The target is an Hsp20/alpha crystallin family protein from Halobacteriales.

Target sequence: MDATHDADELDVSRSEHDDGWTVAVDLHPVDDDAVTVELLGDTAVVAVDTALYHTEYDVSLPAADGTASLNNGVLVVSGDA

Starting binder: RRRLRRRLRRLKRRILRAIRRPLMRRIRAFRRRVRRAGASGRVQELAKQIAIQLIRQYLRFRRRVLAD

The predicted pose of the binder on its target:
Amino acid sequence: MDATHDADELDVSRSEHDDGWTVAVDLHPVDDDAVTVELLGDTAVVAVDTALYHTEYDVSLPAADGTASLNNGVLVVSGDA
Amino acid sequence: RRRLRRRLRRLKRRILRAIRRPLMRRIRAFRRRVRRAGASGRVQELAKQIAIQLIRQYLRFRRRVLAD
């Protein structure tokens, strides 16, 4: 069963500071291999693909031109001010 | 047989990345063109939503290719 969810259903932490910003999405216990991220301006489109389901999320970012990394089920998108 | 399946999956991933690059370039160019044309905020938001839907369709296509 495929499902689409807004970012409001995710565990998202946002931080903005003088030298930049960070958005962290906790996807535990999803394996990193199951996650695909595409950045479009100030939006991260996140897909979770497991054997049983496909889910997509639109995650709003404070600004464009962020860089995404994924480690241990945590997606981190960060950028400069 | 298992070695062949792994090589096929790696080939599929390579092809998907090759499709992704020009797709993302065209999507981003589309959004830039809308902004440069002086489009209203409402029209720019519509263009953003179209772009997001195109990305979602690529991601669904990607899943189908890799599931086969």

All structures and outcomes here are computed predictions, not experimental measurements.

## Round 1

What does M24S+R56I+L59F do? The binder's Met24 grazes target Glu38 and Leu39, Arg56 forms salt bridges with target Glu56 and Asp58, and Leu59 rests on target Thr36 and Ala47.

Result: The variant scores far below the starting design, with no reliable placement on the target. Lost charge pairing or a crowded phenylalanine could be responsible.

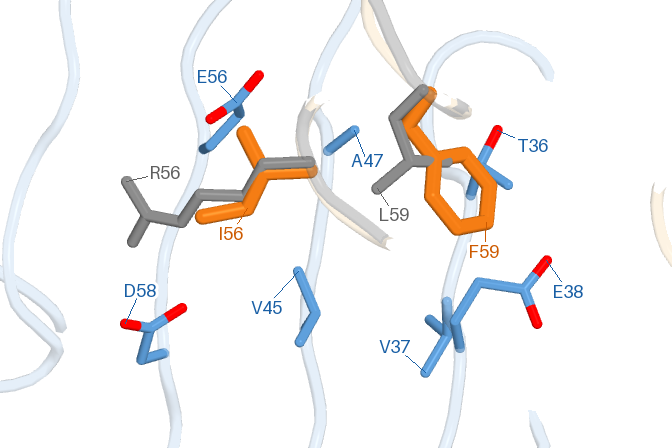
R56I and L59F, overlaid on the earlier pose near target Thr36, Glu56 and Asp58, with old side chains gray, new ones orange and target residues blue. These views use one predicted model apiece and draw its polar contacts as dashes; the discussion ignores those that don't recur across predictions.

## Round 2

How does R20M+R56S fare? The binder's Arg20 pairs with target Glu38, and Arg56 with target Glu56 and Asp58.

Result: It scores far below the start, and its position is uncertain. Both substitutions remove positive charge facing an acidic surface, a plausible cost that cannot be assigned to either alone.

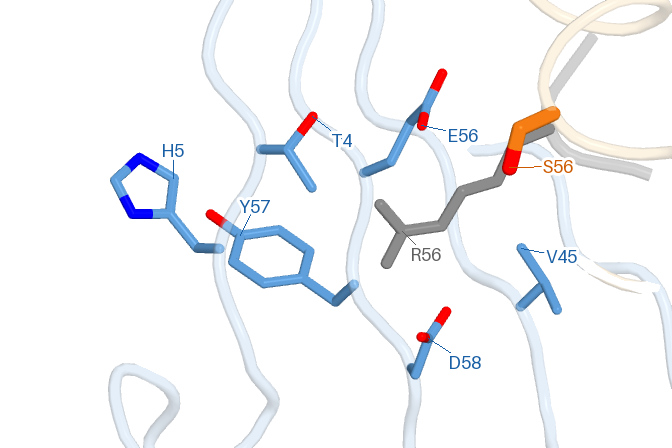
R56S, overlaid on the earlier pose near target Glu56 and Asp58.

## Round 3

What about R56K alone, at the arginine bridging target Glu56 and Asp58?

Result: It scores level with the start, which remains the working design. Lysine keeps the Asp58 salt bridge and lies against target Thr4, Val45 and Glu56, suggesting that either positive side chain serves.

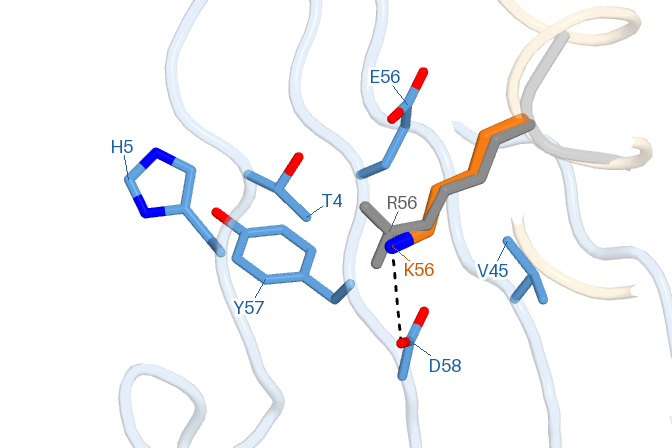
R56K beside target Thr4, Val45, Glu56 and Asp58.

## Round 4

What happens with A51I, where the second helix's Ala51 sits against target Leu40?

Result: The score falls far below the working design's, and no dependable pose emerges. Isoleucine suits leucine chemically, but there is probably too little room for it.

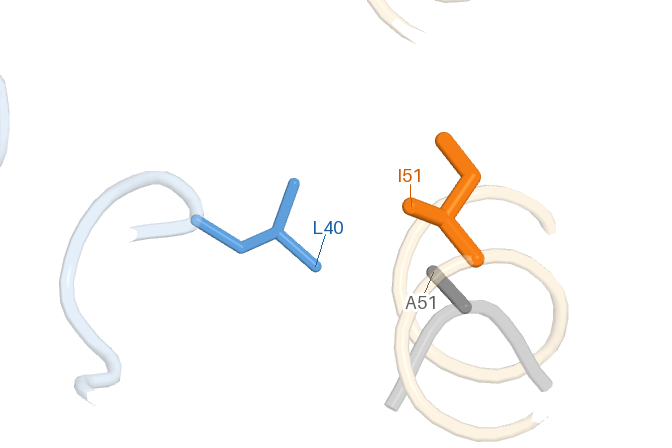
A51I beside target Leu40.

## Round 5

What follows from Y58R, given that the binder's Tyr58 only brushes target Glu38?

Result: This scores far below the working design, without a convincing docked arrangement. So slight a contact does not explain the loss; the ring may support the binder's own fold.

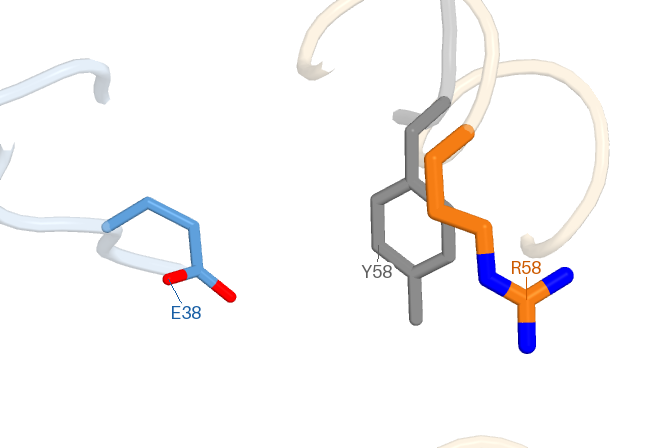
Y58R beside target Glu38.

## Round 6

How does I19M+L46A compare? Ile19, in the first helix, and Leu46, in the second, make no lasting target contact.

Result: The pair scores below the working design. Neither new residue engages the target, so contacts offer no explanation, though packing within the binder might change.

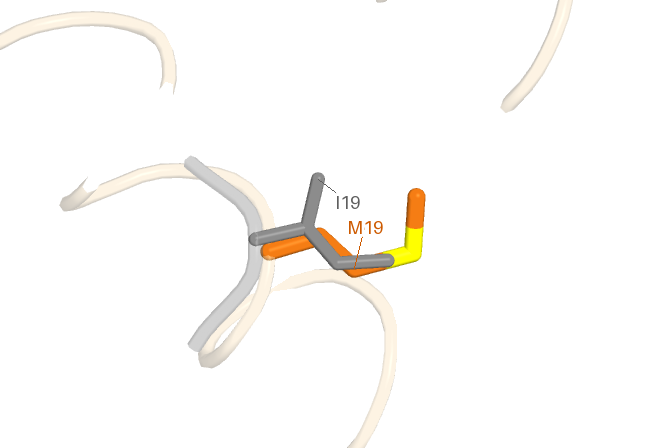
I19M, with no target residue close enough to draw.

## Round 7

What does R17E+L46Q+A51G bring? The binder's Arg17 and Leu46 lack steady target contacts, while Ala51 meets target Leu40.

Result: It scores above the start and becomes the working design. Glu17 and Gln46 stay off the target. Gly51 only skims Leu40, which the binder's Ile27 now packs against, while binder Arg62 loses its hydrogen bond to target Thr36. Glycine may let Leu40 settle between the helices, but its contribution is not isolated.

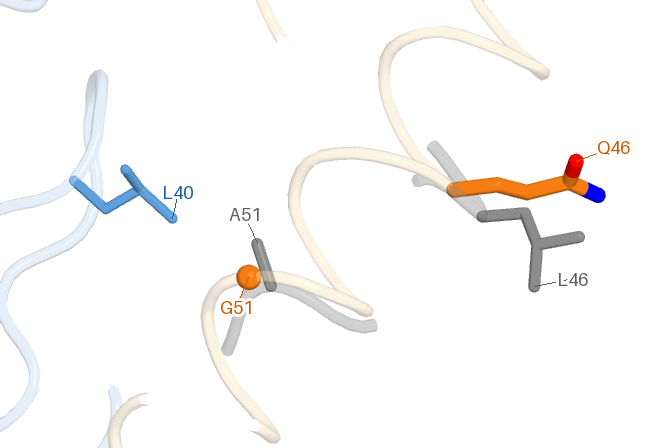
A51G and L46Q, with target Leu40.

## Round 8

Where does I55V+R56K+R63A land? The binder's Ile55 covers target Glu38, Leu40 and Val45, and Arg56 pairs with target Glu56 and Asp58. Arg63 pairs with target Asp49, leans on His54 and hydrogen-bonds to the Thr50 and Tyr53 backbone.

Result: It scores about even with the working design and is not kept. Val55 loses Leu40, Ala63 hardly reaches the target, and Lys56 retains the Asp58 bridge. New packing by binder Leu59 and Arg62 may compensate.

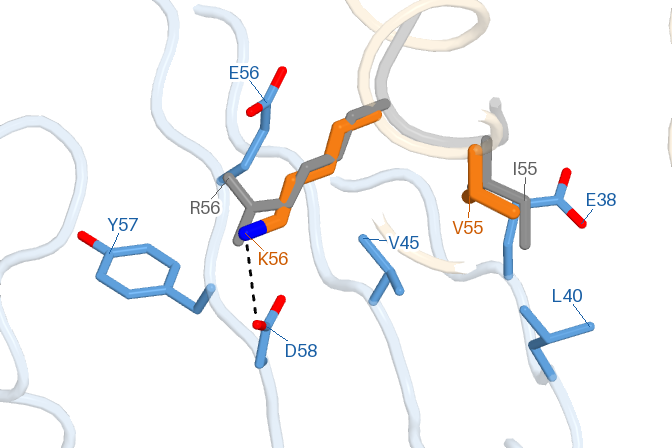
R56K and I55V near target Leu40, Val45 and Asp58.

## Round 9

And R1S+R56K? The binder's terminal Arg1 has no steady target contact, while Arg56 bridges target Glu56 and Asp58.

Result: Scoring above the working design, this variant replaces it. Ser1 stays clear of the target, Lys56 packs on Val45 and Glu56 and pairs with Asp58, and binder Arg62 regains its bond to Thr36. R56K alone was neutral earlier, so the gain may depend on Ser1 or on the round 7 substitutions.

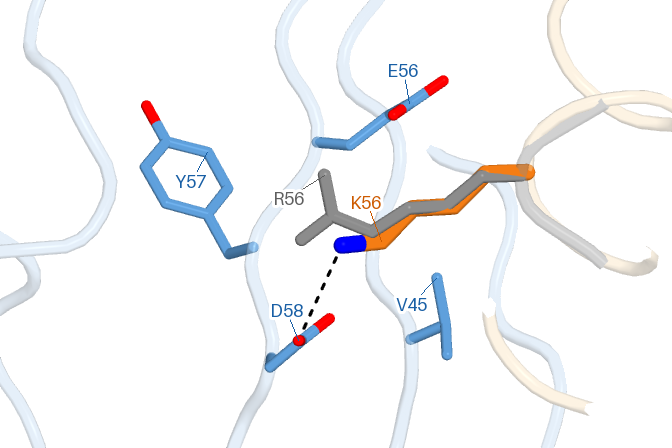
R56K beside target Val45, Glu56 and Asp58.

## Round 10

What comes of R20H+M24I+R63L? The binder's Arg20 pairs with target Glu38, Met24 grazes Glu38 through Leu40, and Arg63 engages Asp49, His54 and the Thr50–Tyr53 loop.

Result: It scores far below the working design and cannot be placed reliably. Since Arg63 was dispensable in round 8, losing the Arg20 salt bridge is a reasonable, unproven suspect.

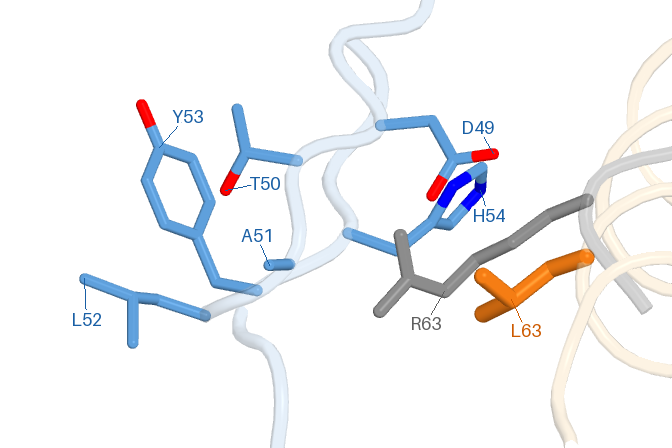
R63L near target Asp49, Tyr53 and His54.

## Round 11

What is the effect of R28P+L59M+R63M? The binder's Arg28 hydrogen-bonds to the target's Leu39 backbone, Leu59 lies on Thr36 and Ala47, and Arg63 holds Asp49 and the adjoining loop.

Result: The combination scores far below the working design. Pro28 meets Leu40 and Met59 adds Glu38 and Val45, but Met63 keeps only packing on Asp49 and His54. Binder Arg31, Lys48 and Ile52 also lose contacts, perhaps because proline distorts the first helix.

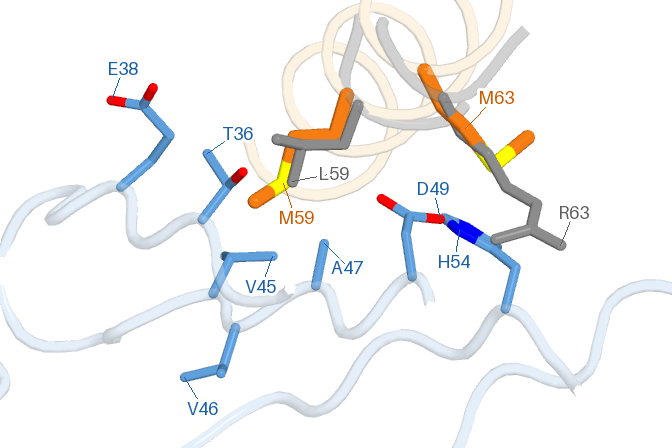
L59M and R63M near target Thr36, Val45, Asp49 and His54.

## Round 12

How does R62I do, at the binder arginine hydrogen-bonded to target Thr36?

Result: Its score is far below the working design's, with no trustworthy pose. Isoleucine cannot make that bond, but round 7 improved without it, so lost charge or altered shape may matter more.

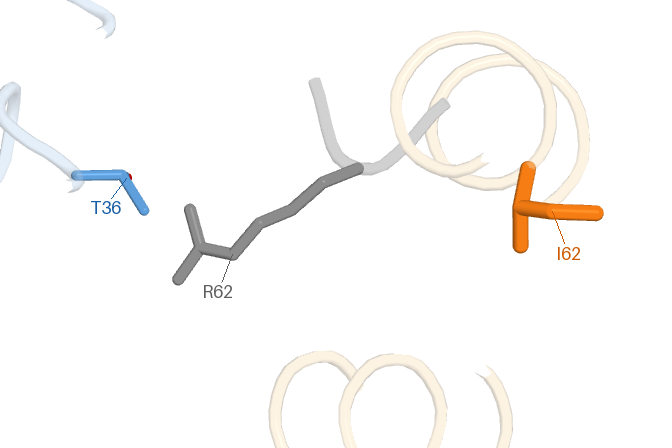
R62I, overlaid on the earlier pose beside target Thr36.

## Round 13

What about R63W? The binder's Arg63 pairs with target Asp49, packs on Tyr53 and His54, and bonds to the Thr50 and Tyr53 backbone.

Result: Tryptophan scores above arginine and enters the working design. It packs on target Asp49, Leu52, Tyr53 and His54, and keeps the Thr50 backbone bond. A broad ring with a hydrogen-bond donor apparently outweighs the lost salt bridge.

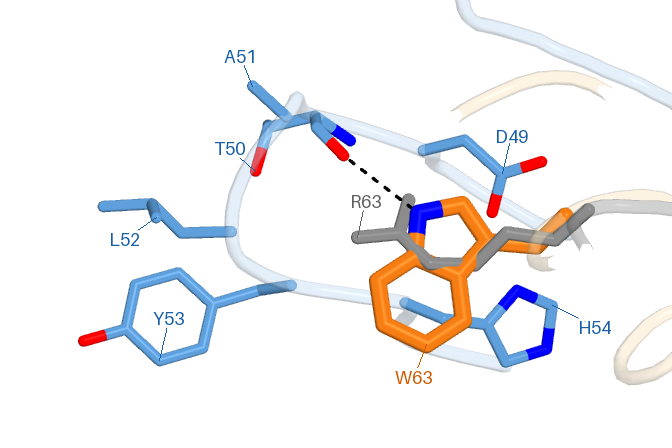
R63W among target Asp49, Thr50, Leu52, Tyr53 and His54.

## Round 14

What does L59I do, with the binder's Leu59 now resting on target Thr36 and Glu38?

Result: The variant scores far below the working design. Ile59 touches Thr36 and Ala47 instead, a shift that hardly explains so large a drop. Branching close to the backbone may fit this helical position poorly.

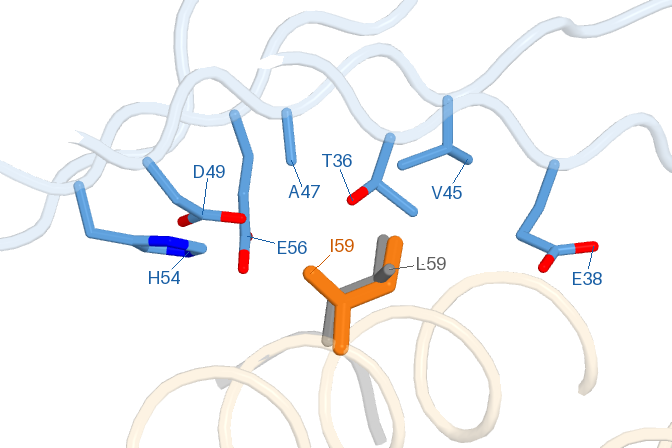
L59I near target Thr36, Glu38 and Ala47.

## Round 15

How does R28D fare, with the binder's Arg28 now only brushing target Leu39 and Leu40?

Result: The two score about the same, so Arg28 stays. Asp28 just grazes Leu40, suggesting a position peripheral enough to tolerate charge reversal.

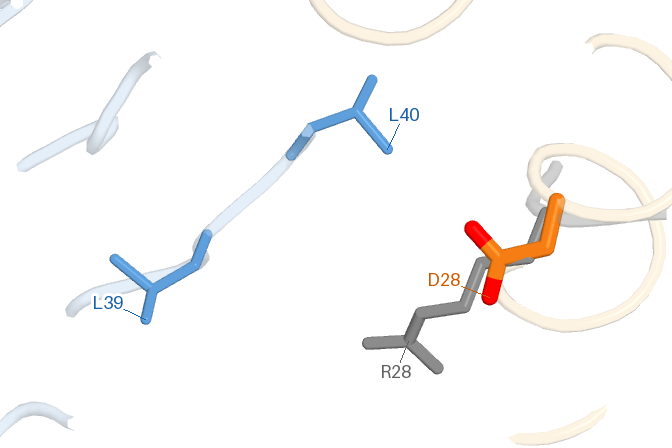
R28D beside target Leu39 and Leu40.

## Round 16

What happens with R31E+I52F+I55V? The binder's Arg31 rests on target Leu40, Ile52 on Thr43 and Val45, and Ile55 on Glu38, Leu40 and Val45.

Result: It scores far below the working design, and its placement is unresolved. Val55 was tolerated in round 8, so suspicion falls on the bulky Phe52 or on Glu31 approaching an acidic target.

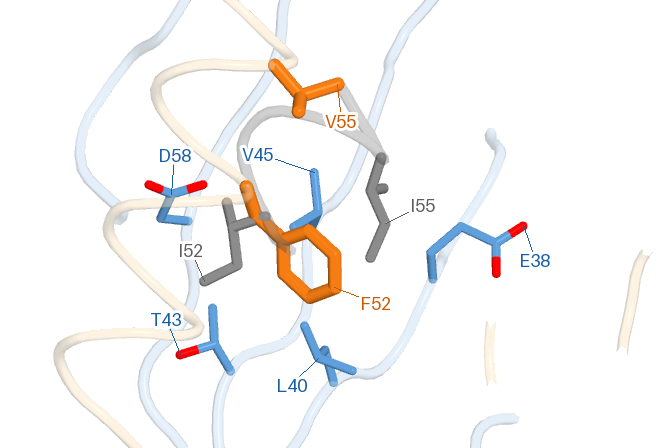
I52F and I55V, overlaid on the earlier pose near target Leu40, Thr43 and Val45.

## Round 17

Where does L11I+I55V+W63A land? The binder's Leu11 has no steady target contact, Ile55 covers target Glu38, Leu40 and Val45, and Trp63 lies against Asp49, His54 and the loop between them.

Result: This scores below the working design. Ile11 stays off the target, Val55 loses Leu40, and Ala63 only skims Asp49 and His54. Binder Arg31, Lys48 and Ile52 also shed contacts. Losing tryptophan's packing is a likely contributor.

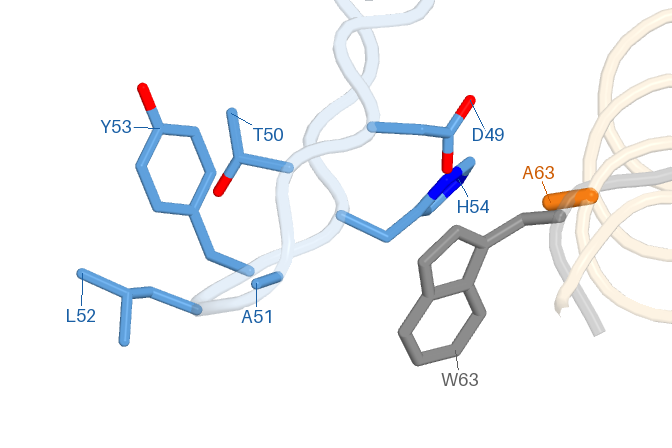
W63A near target Asp49, Leu52, Tyr53 and His54.

## What the predictions favor

The best design comes from round 13 and carries R1S+R17E+L46Q+A51G+R56K+R63W. It scores far above the start, with a confidently predicted interface.

Final binder: SRRLRRRLRRLKRRILEAIRRPLMRRIRAFRRRVRRAGASGRVQEQAKQIGIQLIKQYLRFRWRVLAD

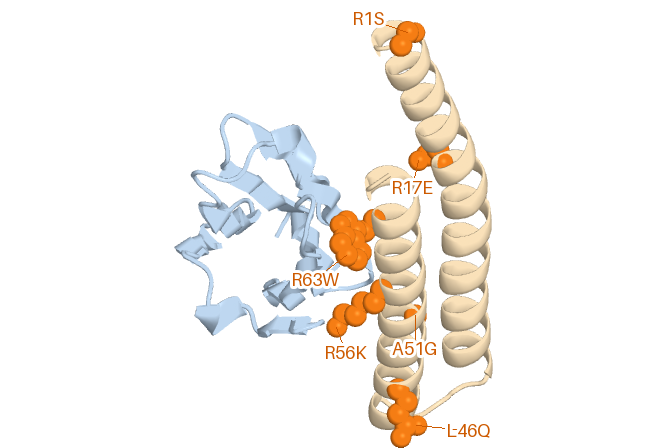
The final complex, with the target pale blue, the binder pale orange and substituted side chains as orange spheres.

The predictions favor a binder whose second helix lays aliphatic side chains across the target's strands: Ile52 on Thr43 and Val45, Ile55 on Glu38, Leu40 and Val45, and Leu59 on Thr36 and Glu38. Binder position 51 should stay small beside target Leu40, which the first helix covers with Ile27 and Arg31. At binder position 63, tryptophan is favored against the target's Asp49–His54 stretch.

Positive side chains complement the surrounding acids: binder Arg20 pairs with target Glu38, Lys48 with Asp42, Lys56 with Asp58, and Arg60 with Glu56, though these pairs are not individually shown to be essential. Binder Tyr58 and Arg62 are worth keeping despite their modest contacts.

The clearest things to avoid are isoleucine at binder positions 51, 59 or 62 and arginine at 58. On the weaker evidence of combined substitutions, the predictions also disfavor removing positive charge at 20 or 56, acid at 31, phenylalanine at 52 or 59, and proline at 28.